# Editing an antibody against a helix-turn-helix protein

A tyrosine, set on a helix among lysines and arginines, marks the site where this antibody Fv is modelled to sit. The target is a helix-turn-helix domain-containing protein from Candidatus Ornithospirochaeta, possibly just one domain of it. All structures here are computer models, and every effect on binding is predicted from them, not measured.

Target: MEERTTSLRHRIPTEKRQECLKLFEQGYGYKKTAQLAGLNTYTVREYKRRFAAGDNSWAYRGGITV

Starting Fv: VH: EVHLLESGGNLVQPGGSLRLSCAASGFTLSKYSTSWVRQAPGKGLEWVSGVDSNSGSKDYADAVKGRFTITRDNSKNTLYLQMNSLRAEDTAIYYCAKIDKIDGLYIMTSWGQGTLVTVSS VL: DIQMTQSPSSLSASVGDRVTITCQASQDIDSFLAWYQQKPGKAPELRIYDADTLHTGVPSRFSGSGSGTDFTFTISSLQPEDIATYYCQQELRKVRTFGPGTKVDIK

A model of the two together, with the target as the first chain:
Amino acid sequence: MEERTTSLRHRIPTEKRQECLKLFEQGYGYKKTAQLAGLNTYTVREYKRRFAAGDNSWAYRGGITV
Amino acid sequence: EVHLLESGGNLVQPGGSLRLSCAASGFTLSKYSTSWVRQAPGKGLEWVSGVDSNSGSKDYADAVKGRFTITRDNSKNTLYLQMNSLRAEDTAIYYCAKIDKIDGLYIMTSWGQGTLVTVSS
Amino acid sequence: DIQMTQSPSSLSASVGDRVTITCQASQDIDSFLAWYQQKPGKAPELRIYDADTLHTGVPSRFSGSGSGTDFTFTISSLQPEDIATYYCQQELRKVRTFGPGTKVDIK
Repeated sequence: MEERTTSLRHRIPTEKRQECLKLFEQGYGYKKTAQLAGLNTYTVREYKRRFAAGDNSWAYRGGITV
Repeated sequence: EVHLLESGGNLVQPGGSLRLSCAASGFTLSKYSTSWVRQAPGKGLEWVSGVDSNSGSKDYADAVKGRFTITRDNSKNTLYLQMNSLRAEDTAIYYCAKIDKIDGLYIMTSWGQGTLVTVSS
Repeated sequence: DIQMTQSPSSLSASVGDRVTITCQASQDIDSFLAWYQQKPGKAPELRIYDADTLHTGVPSRFSGSGSGTDFTFTISSLQPEDIATYYCQQELRKVRTFGPGTKVDIK
């Protein structure tokens, strides 16, 4: 099995992304969610924009598999 | 300096067609999302159409879907709005706006002064 | 589409007065809200984005607050140059929507 590194940027773990989804479903805004999940506010804001558009796929994409 | 100049507004009969232009200067049109927003006389602002800089995806308000087409000519640094099957309720000042990415948000920061479209018998 | 409402539709106040305008969204828009000022005969100008963040160069007498569905725009001390119509606008969705506007006049 090979895991691909797509950039020098740190990849956010799936567990953290799923935590954001859970908090959004509970009615939290992106600022409070970023605080609670310990994530960059810009990243969580983009997650919220996608969530509000009915796109939750960002919470489930994992690493690369062979 | 960012500047947007709309033109092409005119008097036209119902069912007619008109093409609006928005000449951009001070920025490269293809690098930024842009929108058309209209305002009927004495009324509020209504978003009409936009185009995304990255994907080229186009979106339209329901009231204009199928009648209006937004396009860009990057070689002329100009945004267009083709308006077909015009109706009296399309009478408005039409503004174009530049969308900046500020703090990860997509905000209409710069607006032109508008061009008047009148649809009347 | 997300519906936006504003209150009041118009108001008159004296120079130096505190002015408050409210905006409501038909569904949760988080803080994805901008406020625009449109002076008579002019194009709209951005004043506030992300519900509470002043755009560069905007006087500190302007402020915004709120999240979710209920938002407030405040002018702490009304000045003659603030005569305008003020619009809220949601930016959560690609198809953006504006409030109906609040006209602010000086007595």

Binder residues carry HC (heavy chain) or LC (light chain), numbered sequentially along each chain; residues without a prefix belong to the target. At the start, the light-chain loops meet Gly29, Tyr30, Lys31, Arg45, Lys48, Arg49 and Ala52, while CDR-H3 reaches Tyr42 and Arg45. Each round is compared with the baseline, the best design so far.

## Round 1: aspartate in place of LC Phe32

With aspartate at this CDR-L1 position, the Fv is a far poorer predicted binder. The phenylalanine lies against Tyr30, Arg45 and Arg49, whereas the variant cannot be placed reliably. A short carboxylate, despite the nearby positive charges, probably cannot replace the ring's broad surface.

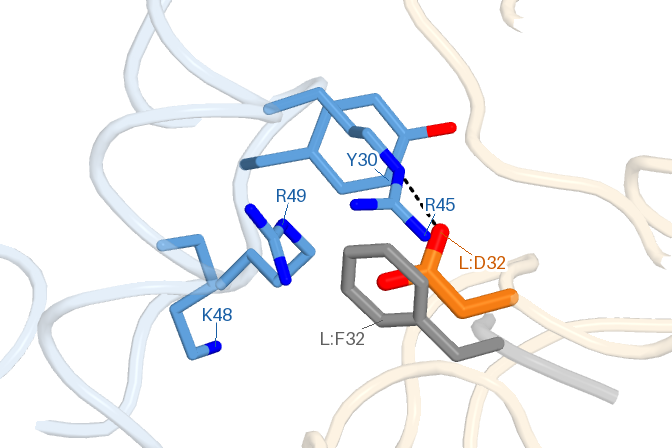
Aspartate (orange) in place of LC Phe32 (gray), with target residues Tyr30, Arg45, Lys48 and Arg49 (blue). Throughout, dashed lines are the polar contacts of just the one model drawn; only those that persist from model to model count as bonds in the text.

## Round 2: tryptophan in place of LC Arg96

This CDR-L3 edit is predicted to improve binding and enters the baseline. Neither side chain touches the target consistently, but the HC Gly104 backbone gains a hydrogen bond to Arg49. The effect may be indirect, through loop support or the removal of positive charge.

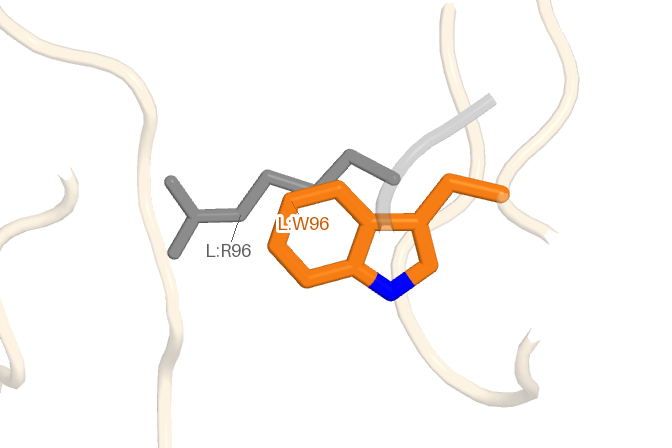
Tryptophan in place of LC Arg96, with no target residue close enough to draw.

## Round 3: methionine in place of LC Phe32

Methionine underperforms in silico, so phenylalanine stays. Both contact Tyr30, Arg45, Lys48 and Arg49, but their surroundings differ. LC Asp28 gains a salt bridge to Lys48, while LC Asp50 loses its bridge to Arg45, and Arg49 loses the HC Gly104 hydrogen bond and its packing with HC Tyr106. A flexible chain may position the arginines less well than a flat ring.

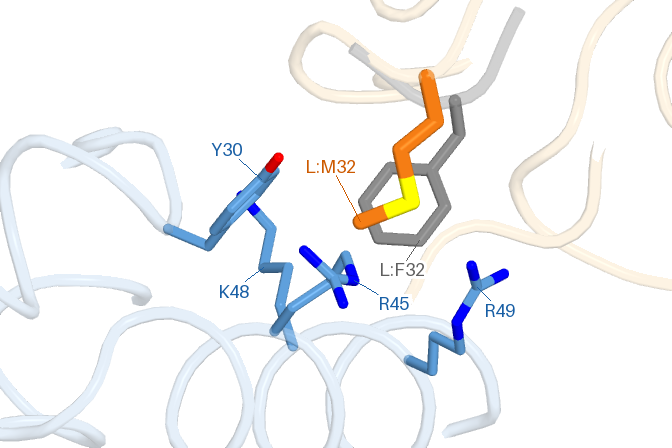
Methionine in place of LC Phe32, beside Tyr30, Arg45, Lys48 and Arg49.

## Round 4: leucine in place of HC Gly104

Leucine here in CDR-H3 is predicted to impair binding severely and is discarded. The glycine backbone hydrogen-bonds to Arg49; the variant has no dependable pose. A side chain may crowd this close approach or disfavor the required backbone shape.

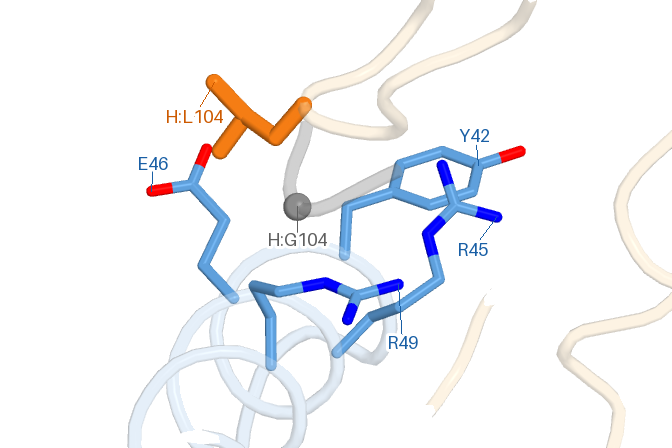
Leucine in place of HC Gly104, laid onto the earlier design's pose, near Tyr42, Arg45, Glu46 and Arg49.

## Round 5: leucine in place of LC Phe32

This variant falls far below the baseline in silico and is dropped. No convincing complex replaces the ring's packing with Tyr30, Arg45, Lys48 and Arg49. Hydrophobicity alone seems insufficient: branched leucine lacks the flat aromatic face that suits arginine stacking.

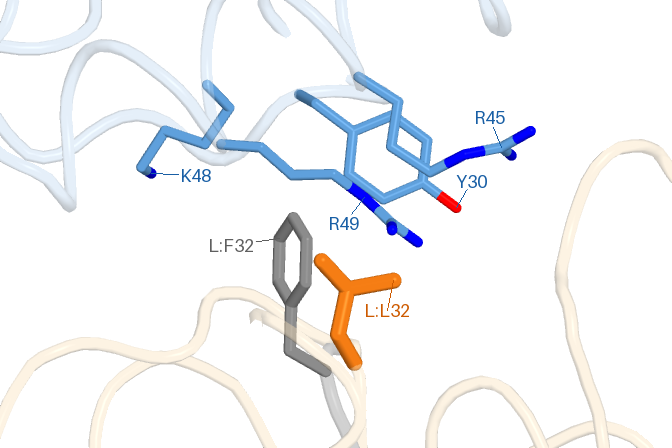
Leucine in place of LC Phe32, beside Tyr30, Arg45, Lys48 and Arg49.

## Round 6: glycine in place of HC Leu105

Glycine at this CDR-H3 position makes a better predicted binder, which becomes the baseline. Leucine rests on Arg45, while glycine only grazes Arg45 and Arg49. Arg45 now hydrogen-bonds to the backbone of HC Gly104 instead of HC Asp103 and gains a salt bridge with LC Glu91. HC Asp103 also gains a hydrogen bond to Tyr42. Removing bulk plausibly lets these polar partners settle together.

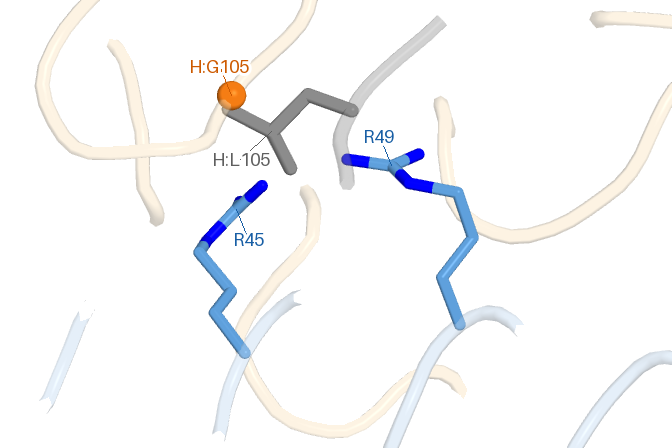
Glycine in place of HC Leu105, near Arg45 and Arg49.

## Round 7: threonine in place of HC Ser55

This CDR-H2 edit is predicted to be harmless but brings no clear gain, and serine stays. Neither residue makes a lasting target contact, so the added methyl group probably has little to act on.

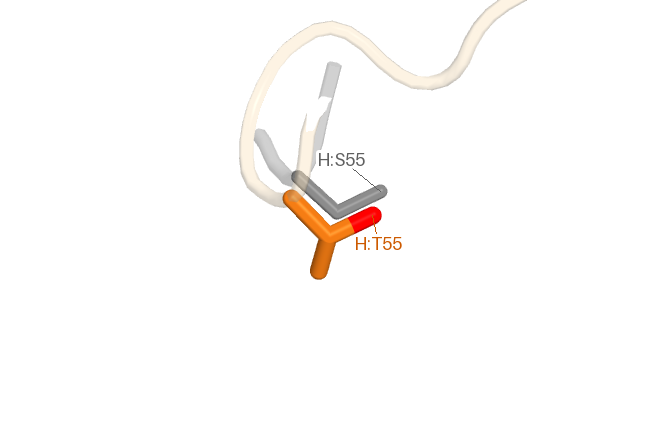
Threonine in place of HC Ser55, with no target residue in drawing range.

## Round 8: aspartate in place of LC Ser31

Aspartate at this CDR-L1 position is predicted to be very harmful and is not kept. Serine just brushes Tyr30, Lys31 and Arg45. Aspartate packs and hydrogen-bonds with Tyr30 and forms salt bridges with Lys31 and Arg45, and LC Asp30 gains packing on Tyr30. However, LC Asp50 loses its Tyr30 hydrogen bond and Lys31 salt bridge. The carboxylates may compete for partners, though the contacts hardly explain so large a drop.

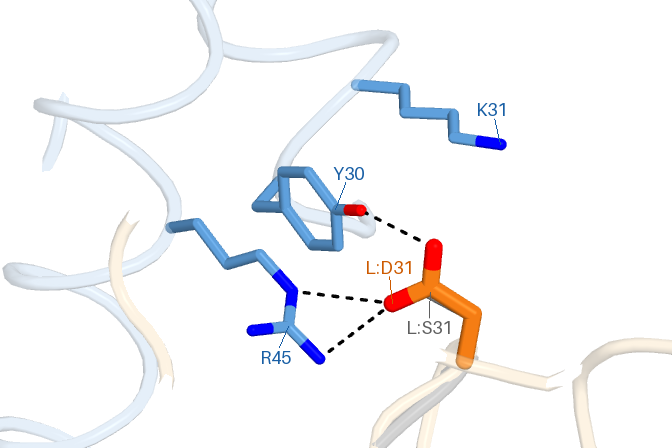
Aspartate in place of LC Ser31, with the old binder laid onto the new pose, near Tyr30, Lys31 and Arg45.

## Round 9: serine in place of LC Asp30

The serine variant underperforms by a wide margin in silico, so aspartate remains. This CDR-L1 residue packs against Gly29 and Lys48, hydrogen-bonds to the Tyr30 backbone and pairs with the charge of Lys48. With serine the pose becomes uncertain, suggesting that a shorter, neutral side chain cannot anchor this spot.

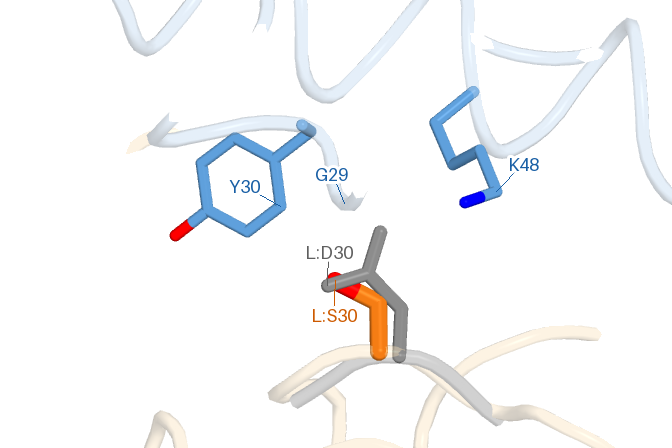
Serine in place of LC Asp30, laid onto the earlier design's pose, near Gly29, Tyr30 and Lys48.

## Round 10: glutamine in place of LC Glu91

Glutamine in CDR-L3 is predicted to impair binding and is set aside. It keeps the backbone hydrogen bond to Arg49 but gives up glutamate's salt bridges with Arg45 and Arg49. CDR-L1 gains packing on Tyr30 and Lys31, while contacts from HC Asp103 to Tyr42, LC Asp50 to Lys31 and LC Arg93 to Ala52 are lost. Since the two side chains are similar in shape, the missing charge is the likely cause.

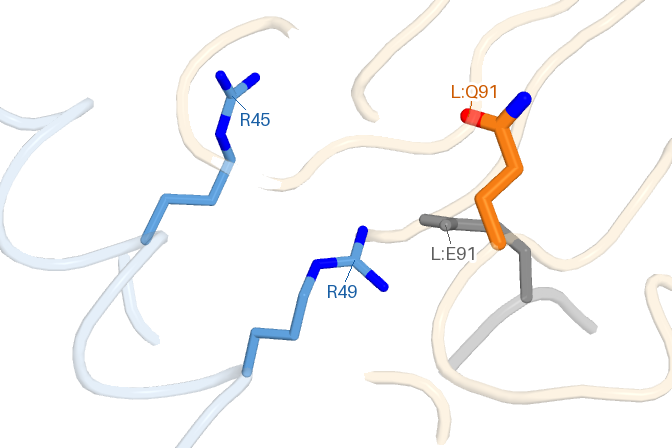
Glutamine in place of LC Glu91, beside Arg45 and Arg49.

## Round 11: leucine in place of LC Arg93

This CDR-L3 variant outperforms the baseline in silico and replaces it. Arginine packs against Ala52; leucine covers both Ala52 and Ala53, although the LC Glu91 backbone loses its hydrogen bond to Arg49. A nonpolar side chain probably suits these helical alanines better, and it removes positive charge near a basic surface.

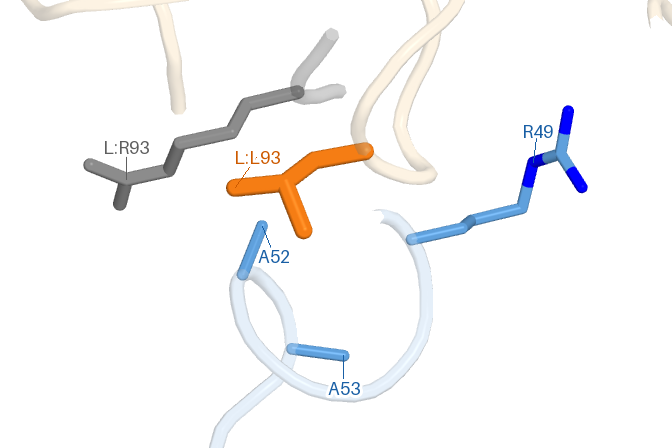
Leucine in place of LC Arg93, near Arg49, Ala52 and Ala53.

## Round 12: tryptophan in place of LC Phe32

Tryptophan yields a much poorer predicted binder and is rejected. Phenylalanine fits among Tyr30, Arg45, Lys48 and Arg49, but the larger ring gives no trustworthy pose. Together with the aspartate, methionine and leucine results, this suggests that both size and shape matter here.

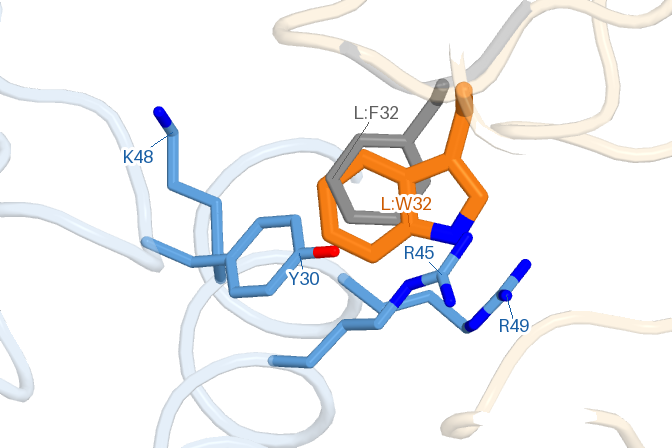
Tryptophan in place of LC Phe32, beside Tyr30, Arg45, Lys48 and Arg49.

## Round 13: methionine in place of HC Asn54

Methionine in CDR-H2 leaves predicted binding about the same and is not carried forward. Like asparagine, it finds no stable partner on the target.

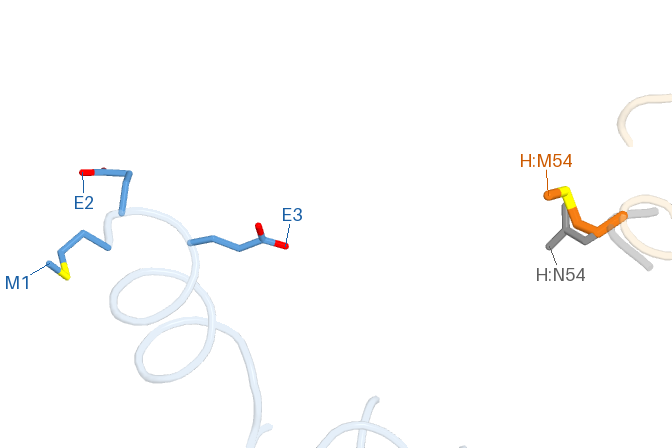
Methionine in place of HC Asn54, with the target's Met1, Glu2 and Glu3.

## Round 14: lysine in place of HC Asn54

Lysine performs on a par with the baseline in silico, and asparagine stays. Neither engages the target steadily. Tolerance of polar, nonpolar and charged residues suggests that this position lies outside the working interface.

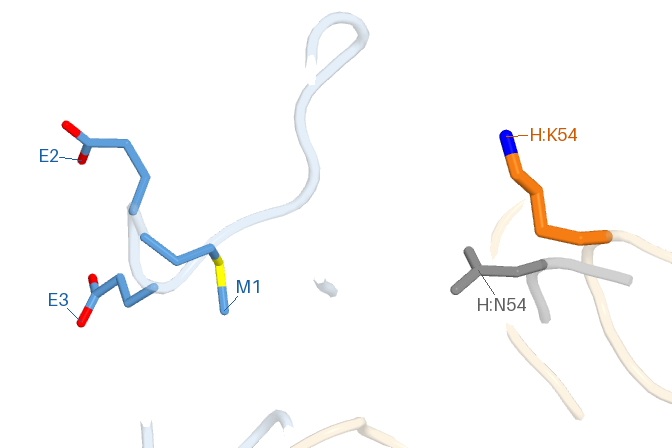
Lysine in place of HC Asn54, with the target's Met1, Glu2 and Glu3.

## Round 15: tyrosine in place of HC Asp103

This CDR-H3 edit is predicted to be harmful and is not adopted. Aspartate packs and hydrogen-bonds with Tyr42, whereas tyrosine offers only a backbone hydrogen bond to Arg45, which HC Gly104 loses. LC Asp30 and LC Ser31 gain packing on Tyr30 as LC Asp50 loses it, and LC Asp50 trades its Lys31 salt bridge for a backbone hydrogen bond. The bulky ring appears to shift the fit of both chains.

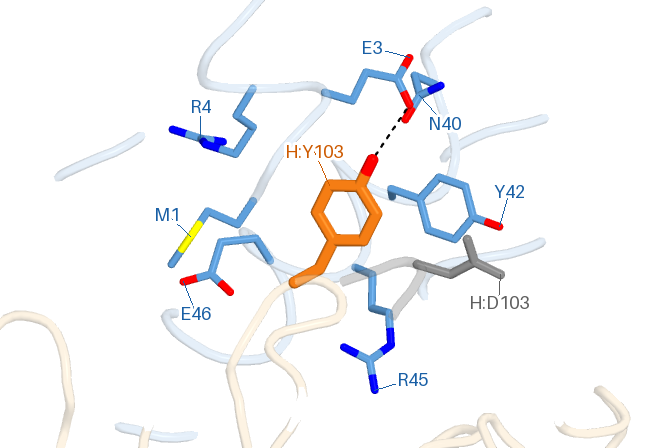
Tyrosine in place of HC Asp103, with the old binder laid onto the new pose, near target residues including Tyr42, Arg45 and Glu46.

## The resulting design

The best design, from round 11, combines LC Trp96, HC Gly105 and LC Leu93. It is a far better predicted binder than the starting Fv, and its interface is modelled with confidence.

Final Fv: VH: EVHLLESGGNLVQPGGSLRLSCAASGFTLSKYSTSWVRQAPGKGLEWVSGVDSNSGSKDYADAVKGRFTITRDNSKNTLYLQMNSLRAEDTAIYYCAKIDKIDGGYIMTSWGQGTLVTVSS VL: DIQMTQSPSSLSASVGDRVTITCQASQDIDSFLAWYQQKPGKAPELRIYDADTLHTGVPSRFSGSGSGTDFTFTISSLQPEDIATYYCQQELLKVWTFGPGTKVDIK

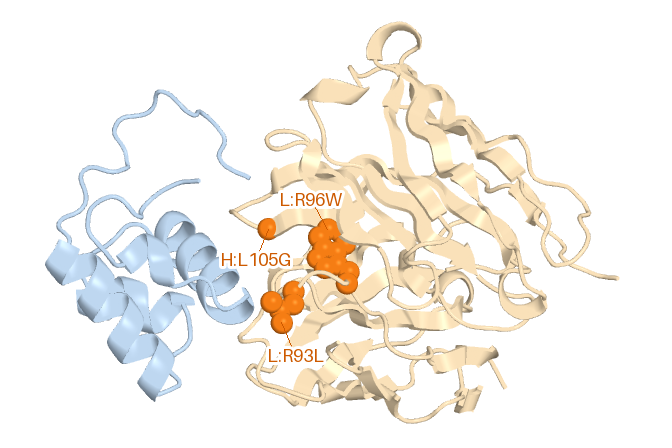
The final complex, with the target pale blue, the binder pale orange and side chains that differ from the start as orange spheres.

## What this target wants from a binder

The predictions favor phenylalanine at LC 32, set among Tyr30, Arg45, Lys48 and Arg49, and supported by well-placed acids. LC Asp30 meets Lys48, LC Glu91 meets Arg45 and Arg49, and HC Asp103 hydrogen-bonds to Tyr42. LC Asp50, itself never edited, bridges Lys31 and Arg45.

They also favor glycines at HC 104 and HC 105, where the backbone runs close to the arginines, with HC Tyr106 resting on Arg49. LC Leu92 and LC Leu93 supply nonpolar cover for the alanine patch, and tryptophan is preferred to arginine at LC 96, apparently for indirect reasons.

The models argue against replacing LC Phe32, removing the tested acids, putting leucine at HC 104 or HC 105, or crowding in another carboxylate at LC 31. Edits at HC 54 and HC 55 make little predicted difference.